Tuning a minibinder against a 2'-5' RNA ligase family protein

The surface this binder covers is a patch of helices and neighboring loops on a 2'-5' RNA ligase family protein from an unclassified Pelagibacterium. None of these binders has been made or tested, so every structure and binding effect here is a prediction.

Target sequence: MFSQQDLLAANAPVPRYYFALRPTGQVARAVERLAGQMKGRYGLDGRICHADRLHVSLCAVGSGRRHLKGDMDAAIAAGALVVAEAFAVRFDTISVFNGPCVVLRSRQSSPAILALRKSVQRALIKVALPPGQSTICPHMTILRSAERIREISLEEPIQWVVRDFVLAQLGKGRIFDIGHWPLRSKIGGELH

Starting minibinder, 89 residues: GGDGDGGGDEELEELLEEELREIMRSAGYSEEEFEFVLSVFREFMNPAKAPLVPPEDIEKMADIYEKVSDKLDNQEKKDRFFSILRRLA

Here is the predicted structure of the unmutated complex.
């Protein structure tokens, strides 16, 4: 599904505003622990992405340059236009992207994440904000500035149900979620 | 200048509108289509009018903008196109 160049582009500059998915708190702590185990097992010098910073990027707002106040208001309005169903994420593979960064990804295409990304991109177009460049392959970075390692299949995939998405702002070494929107659930149903 | 130079702002908006028109014309869209999407966008970006804009008009506008954007061959041109739109609303 994804080209090698797509997989290698994960270390693009972090945009000031971007739409993203957050893992649940329990999954985020499990992923942080996994990153620590990987670092110890392979003797890596990389920086662990701590639980409160873990995310799956959907779409940056613009080219990653500074935005005016009106751009933020428009991005928030775009988030409110998105209508999509809740879905399960299943990351079963550890790969290395440019940076180098150690990431979690799905060996398959992640069609629900890609569909949500397209909805976000369309919403941005409707408010005349350009969708920014991002790595095409959906992933979660768990170690930054790490050495390259071989690709690893996980015996126990990292999984959670995505029930919402956020608009995040990066400022002064902090990440703030400045918008939050639910996804639709089916009647009485929960996803695994 | 200061706020008293109203002539400069109107001249800039006219230049930006002409630039947008040319971008759309180069992408294969008629003057009628240009006027349609600019009108729909201005109403949609007005909070008082936005709920009254037919959803199908918003979708048609978005289709045109997306196709125009796809024909622009780099991100800087795409950023410019959308920046002009936002300034004309």
């Amino acid at each position: 599904m994804f080209s090698q160049q797509d997989l290698l582009a994960a270390n693009a500059p972090v945009p000031r505003y971007y739409f993203a998915l957050r893992p649940t708190g329990q999954v985020a702590r499990a992923v942080e622990r996994l990153a620590g185990q990987m670092k110890g097992r392979y003797g890596l010098d990389g920086r662990i992405c701590h639980a409160d910073r873990l995310h799956v990027s959907l779409c940056a707002v613009g080219s990653g340059r500074r935005h005016l106040k009106g751009d933020m208001d428009a991005a928030i309005a775009a988030g409110a236009l998105v209508v999509a169903e809740a879905f399960a994420v299943r990351f079963d593979t550890i790969s290395v992207f440019n940076g180098p960064c150690v990431v979690l990804r799905s060996r398959q295409s992640s069609p629900a994440i890609l569909a949500l990304r397209k909805s976000v991109q369309r919403a941005l177009i409707k408010v005349a904000l350009p969708p920014g460049q991002s790595t095409i392959c959906p992933h979660m970075t768990i170690l930054r500035s790490a050495e390259r390692i071989r690709e690893i299949s996980l015996e126990e995939p990292i999984q959670w149900v995505v029930r919402d998405f956020v608009l995040a702002q990066l400022g002064k070494g902090r990440i703030f979620d400045i918008g939050h929107w639910p996804l639709r659930s089916k009647i009485g149903g929960e996803l695994h | 200048g200061g706020d008293g130079d109203g002539g400069g702002d109107e001249e800039l908006e006219e230049l930006l509108e002409e630039e947008l028109r040319e971008i759309m014309r180069s992408a294969g869209y008629s003057e009628e289509e240009f006027e349609f999407v600019l009108s729909v966008f201005r109403e949609f970006m007005n909070p008082a009018k936005a709920p009254l804009v037919p959803p199908e008009d918003i979708e048609k506008m978005a289709d045109i903008y997306e196709k125009v954007s796809d024909k622009l061959d780099n991100q800087e041109k795409k950023d410019r196109f959308f920046s002009i739109l936002r300034r004309l609303a």

The target offers a helical stretch bearing positively charged Arg122 and Lys126 beside nonpolar Ile125 and Val127, followed by a nonpolar loop of Ala128, Leu129 and Pro130. The binder meets it with helices 2, 3 and 4. Each round mutates the working design, meaning the best binder so far, and is judged against it. Mutations always refer to the binder.

1. What happens to binding with Arg86Lys? It is predicted to get much weaker, and the starting binder remains the working design. Arg86, on helix 4, forms a salt bridge with target Asp71 and lies against target Ala128 and Leu129. With lysine there, no reliable bound arrangement emerges. Since the charge is preserved, the likely loss is arginine's longer reach and its flat tip, which can donate hydrogen bonds in several directions.

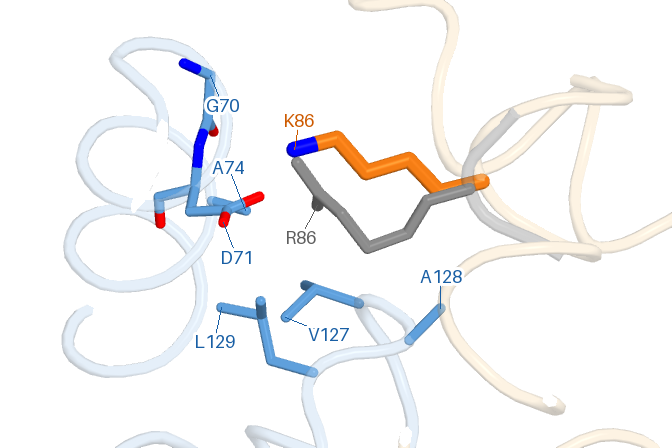
Arg86Lys overlaid on the earlier pose near target Asp71, Ala128 and Leu129, with the old side chain gray, the new one orange and target residues blue. Here and below, any dashes link polar atoms that lie close in one sampled model; the text counts only contacts that most of the models share.

2. Does Leu12Glu leave affinity intact? Predicted affinity actually increases, and the mutation is kept. Position 12, on helix 1, has no lasting contact with the target as either residue. Elsewhere, binder Met61 now rests against target Lys126, and binder Ala62 against target Arg122. Glutamate may suit this acidic end of helix 1 and subtly shift the fold, but any such effect is indirect.

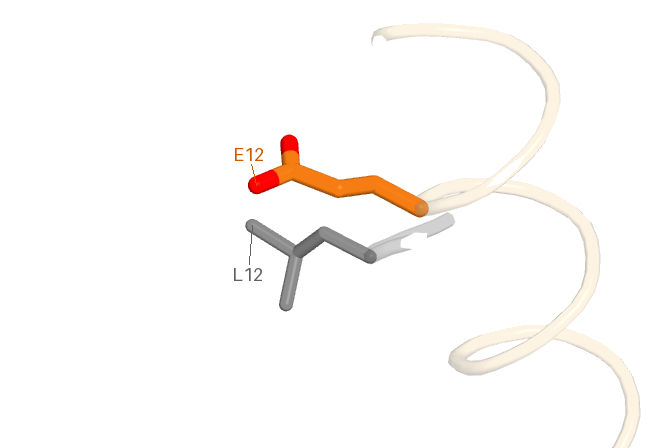
Leu12Glu, with no target residue near enough to draw.

3. True or false: the Glu56Ser+Asp70Asn variant binds less tightly than the working design. False; it is predicted to bind more tightly, and both mutations stay. Each removes a negative charge from helix 3, at a position that makes no steady target contact before or after. Meanwhile, binder Arg86 trades a hydrogen bond to the backbone of target Ala128 for one to the backbone of target Gly70. That exchange does not clearly explain the gain, and neither mutation can be credited alone.

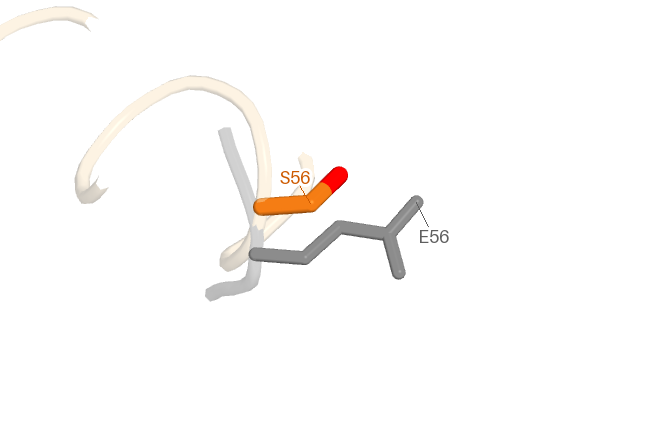
Glu56Ser, with no target residue within drawing range.

4. Should Tyr65Arg+Glu66Tyr go into the working design? No; the pair is predicted to undermine binding severely. On helix 3, Tyr65 only grazes target Ile125, while Glu66 leans on Ile125 and forms salt bridges with target Lys118 and Arg122. The variant finds no convincing placement on the target. Replacing an acid with a bulky ring while adding a positive charge plausibly suits this basic surface poorly, though the two effects cannot be separated.

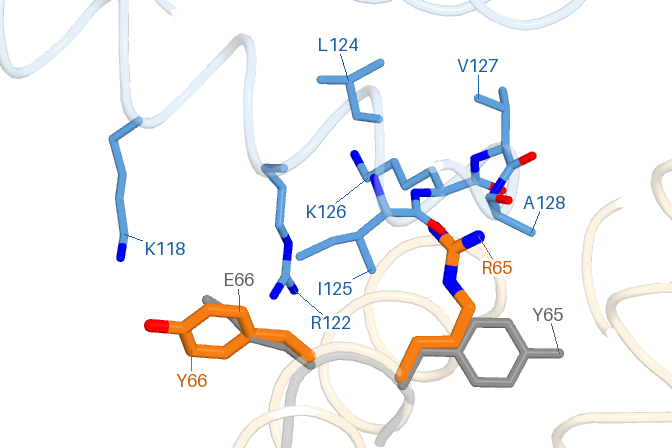
Tyr65Arg+Glu66Tyr overlaid on the earlier pose, beside target Lys118, Arg122 and Ile125.

5. How does binding respond to Glu17Leu+Glu18Ser? It improves in the prediction, so both mutations are carried forward. These helix 1 positions stay clear of the target before and after, and the contacts offer no explanation. Thinning a dense run of glutamates might ease repulsion within the binder.

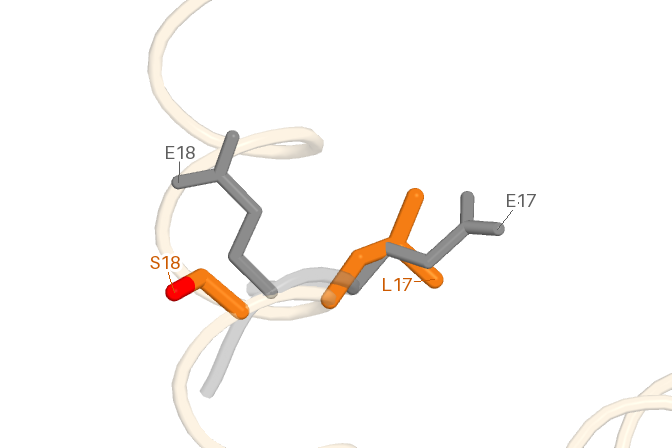
Glu17Leu+Glu18Ser, with no target residue close enough to appear.

6. Is affinity preserved with Tyr65Lys? No; predicted affinity drops sharply, and the working design keeps its tyrosine. The mutation swaps an aromatic ring for a flexible, positively charged chain, and the complex can no longer be modelled with confidence. Tyr65 only brushes target Ile125, so the lost contact hardly accounts for so large an effect in this sequence.

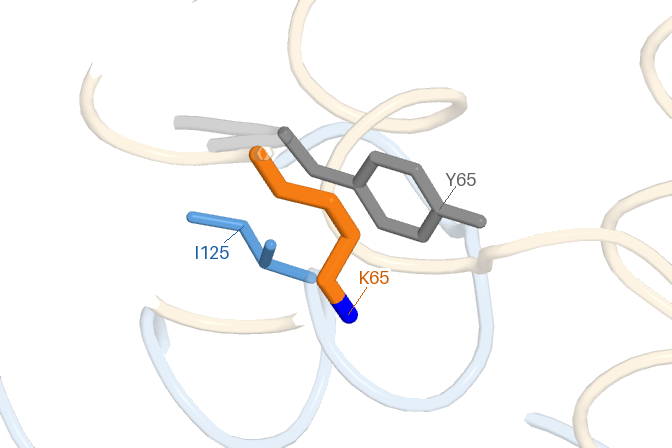
Tyr65Lys overlaid on the earlier pose, next to target Ile125.

7. True or false: Glu59Val+Asp63Gln makes the binder hold the target less tightly. True; predicted binding is far weaker, and the pair is dropped. Glu59 forms salt bridges with target Arg122 and Lys126 and also has a backbone hydrogen bond with Arg122. Asp63, one turn along helix 3, pairs with the same arginine. Valine and glutamine are neutral and cannot replace those salt bridges, which probably explains why no dependable complex forms.

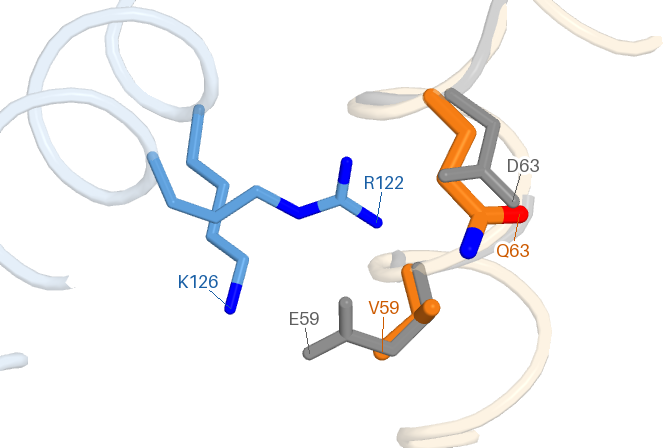
Glu59Val+Asp63Gln overlaid on the earlier pose, facing target Arg122 and Lys126.

8. Does Phe41Ala+Ala62Phe belong in the working design? No; it is expected to damage binding badly. Phe41, on helix 2, covers target Val127 and Ala128, while Ala62, on helix 3, nestles against target Arg122 and Lys126. The variant has no trustworthy docked position. A phenyl ring may simply not fit where alanine's methyl group sits, although the simultaneous change at position 41 leaves the cause open.

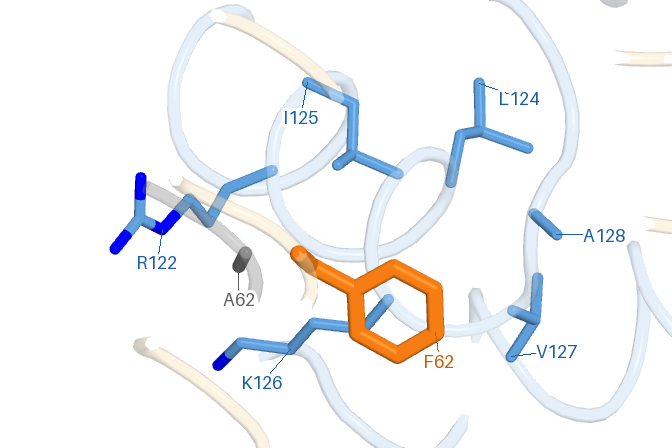
Ala62Phe overlaid on the earlier pose, among target Arg122, Ile125 and Lys126.

9. What do Glu59Lys+Asp63Ser do to binding? They are predicted to weaken it greatly, and neither is kept. The acids that pair with target Arg122 and Lys126 give way to a positive residue and a small neutral one, and no credible binding mode remains. As in round 7, losing the charge pairs is the likely cause, perhaps compounded here by repulsion from the new lysine.

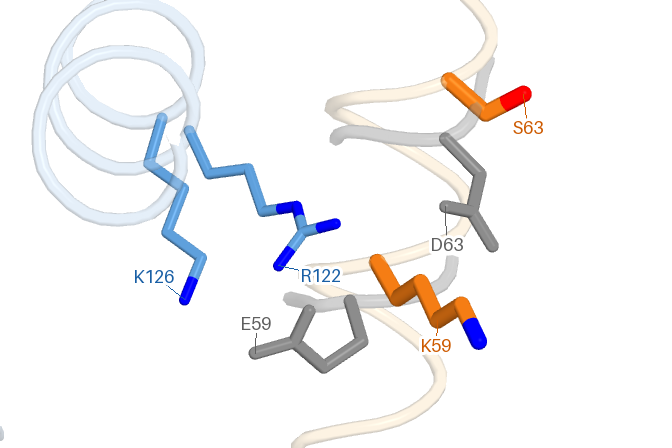
Glu59Lys+Asp63Ser with target Arg122 and Lys126.

10. Does affinity survive Phe41Asn+Tyr65Lys? Yes, and it is even predicted to rise, so this becomes the working design. Asn41 only skims target Ala128, where Phe41 covered both Val127 and Ala128, and binder Leu85 loses its packing against Ala128. In return, Lys65 lies along target Ile125 and hydrogen bonds to the backbone of target Ile125 and Lys126, far more contact than tyrosine made. Lysine's amino group suits the backbone carbonyls exposed near the end of a helix.

The same lysine fares badly in round 6, and the only difference here is Asn41. Removing the phenyl ring may let the binder settle so that Lys65 reaches the backbone. Phe41Asn is never tried alone, so the gain belongs to the pair.

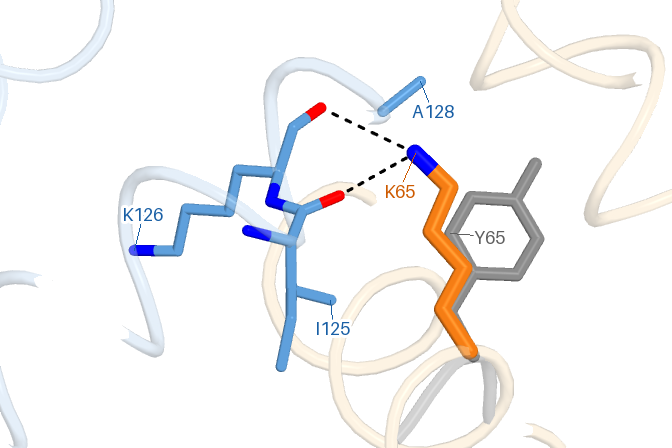
Tyr65Lys beside target Ile125, Lys126 and Ala128.

11. True or false: the Met24Gln+Arg86Ser variant is a weaker binder than the working design. True; it is predicted to be far weaker and is set aside. Met24, on helix 1, has no steady target contact, but Arg86 now hydrogen bonds to the backbone of target Lys69 while resting on target Ala128 and Leu129. The variant cannot be placed reliably. Serine is probably too short for either role, in keeping with round 1, though Met24Gln could also disturb the fold.

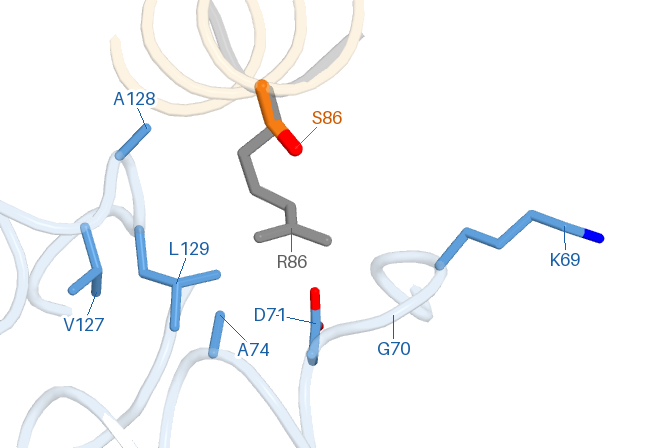
Arg86Ser overlaid on the earlier pose, near target Lys69, Ala128 and Leu129.

12. Should Asn41Phe+Leu85Ala be adopted? No; predicted binding suffers heavily. Asn41 and Leu85, the latter on helix 4, each make only glancing contact with target Ala128, yet changing them leaves no well-defined complex. The variant reunites Phe41 with Lys65, as in round 6, which supports the idea that the two are incompatible. Shortening Leu85 may also loosen the binder's own packing.

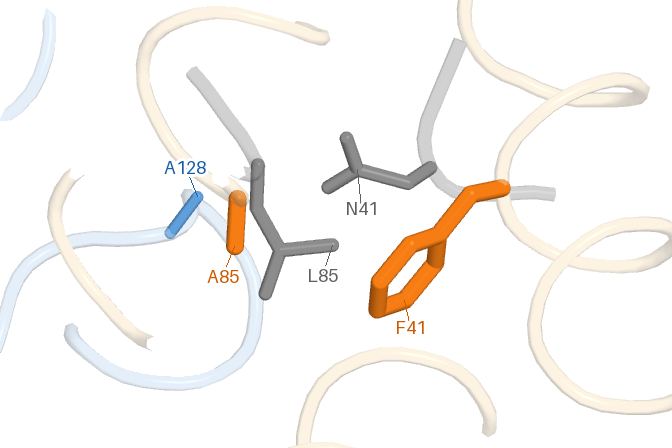
Asn41Phe+Leu85Ala overlaid on the earlier pose, around target Ala128.

13. What happens to binding with Glu76Asp? Very little; it is predicted to be roughly unchanged, and the working design stays as it is. Glu76, on helix 4, has no persistent target contact, whereas Asp76 forms a salt bridge with the target's Arg65. An exposed charge pair may gain little over the same groups surrounded by water, so a new contact need not bring a benefit.

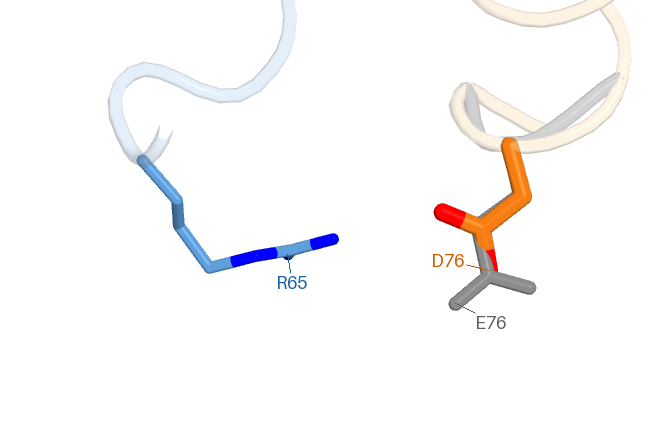
Glu76Asp next to target Arg65.

14. Does Glu66Asp leave affinity intact? Yes; predicted affinity is about the same, and with no gain the working design retains Glu66. The shorter aspartate still lies against target Ile125 but loses the salt bridge to target Arg122, and binder Ala62 also loses its contact with that arginine. This bridge appears dispensable, perhaps because binder Glu59 and Asp63 still engage Arg122 and position 66 remains negative.

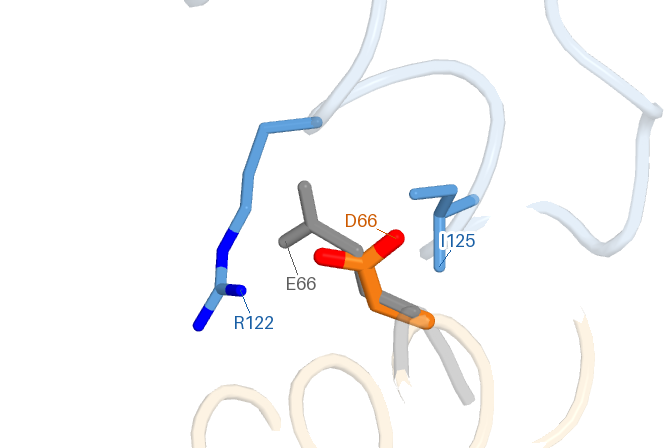
Glu66Asp with target Arg122 and Ile125.

15. True or false: Phe82Tyr+Arg86Ser loosens the binder's grip. True; binding is predicted to be far weaker, and the pair is rejected. Phe82, on helix 4, nestles among target Ile125, Ala128, Leu129 and Pro130, while Arg86 packs on the same loop and reaches the backbone of target Lys69. The variant has no reliable bound arrangement. A hydroxyl may be unwelcome in that nonpolar patch, but Arg86Ser also appears in round 11 and could explain the loss by itself.

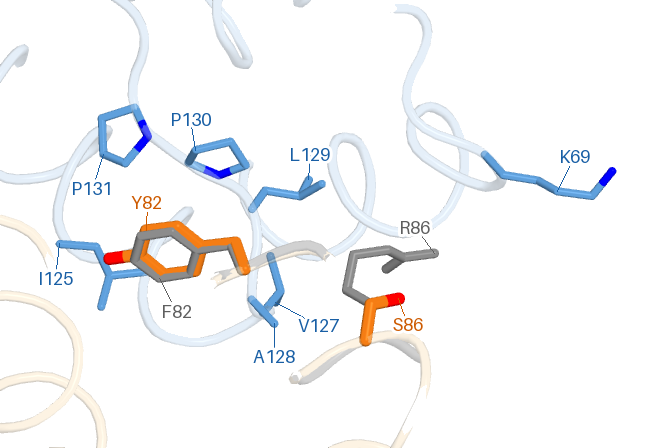
Phe82Tyr+Arg86Ser overlaid on the earlier pose, with target Lys69, Ile125, Ala128, Leu129 and Pro130.

The best design overall comes from round 10 and carries Leu12Glu+Glu17Leu+Glu18Ser+Phe41Asn+Glu56Ser+Tyr65Lys+Asp70Asn. It is predicted to bind far better than the starting binder, with a confidently modelled interface.

Final sequence: GGDGDGGGDEEEEELLLSELREIMRSAGYSEEEFEFVLSVNREFMNPAKAPLVPPSDIEKMADIKEKVSNKLDNQEKKDRFFSILRRLA

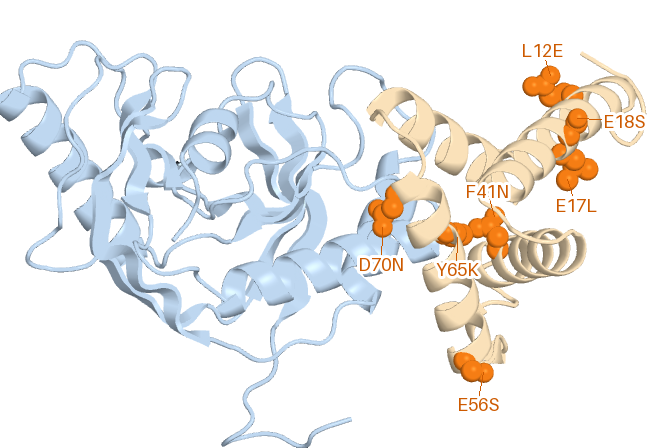
The whole final complex, with the target pale blue, the binder pale orange and side chains that differ from the start as orange spheres.

The predictions favor a binder that meets target Arg122 and Lys126 with acids at positions 59 and 63, with a small residue at 62 between them. Position 66 accepts either glutamate or aspartate against target Ile125. They favor phenylalanine at 82 on the nonpolar patch around target Ala128, Leu129 and Pro130, and arginine at 86 spanning that loop and the backbone near target Lys69. Lysine at 65 can engage the backbone of target Ile125 and Lys126, but it is favored only in the company of asparagine at 41.

Other modelled contacts, never probed by mutation, complete the interface. Binder Phe44, Ile58 and Met61 pack against target Lys126, binder Met45 covers target Val127, and polar Gln75 and Asp79 reach the target loops carrying Ser63 and Pro131.

The predictions argue against removing both acids at 59 and 63, shortening Arg86 even to lysine, and pairing Lys65 with Phe41. Aromatic rings at 62 or 66 and tyrosine at 82 also look risky, though each is seen only alongside another mutation.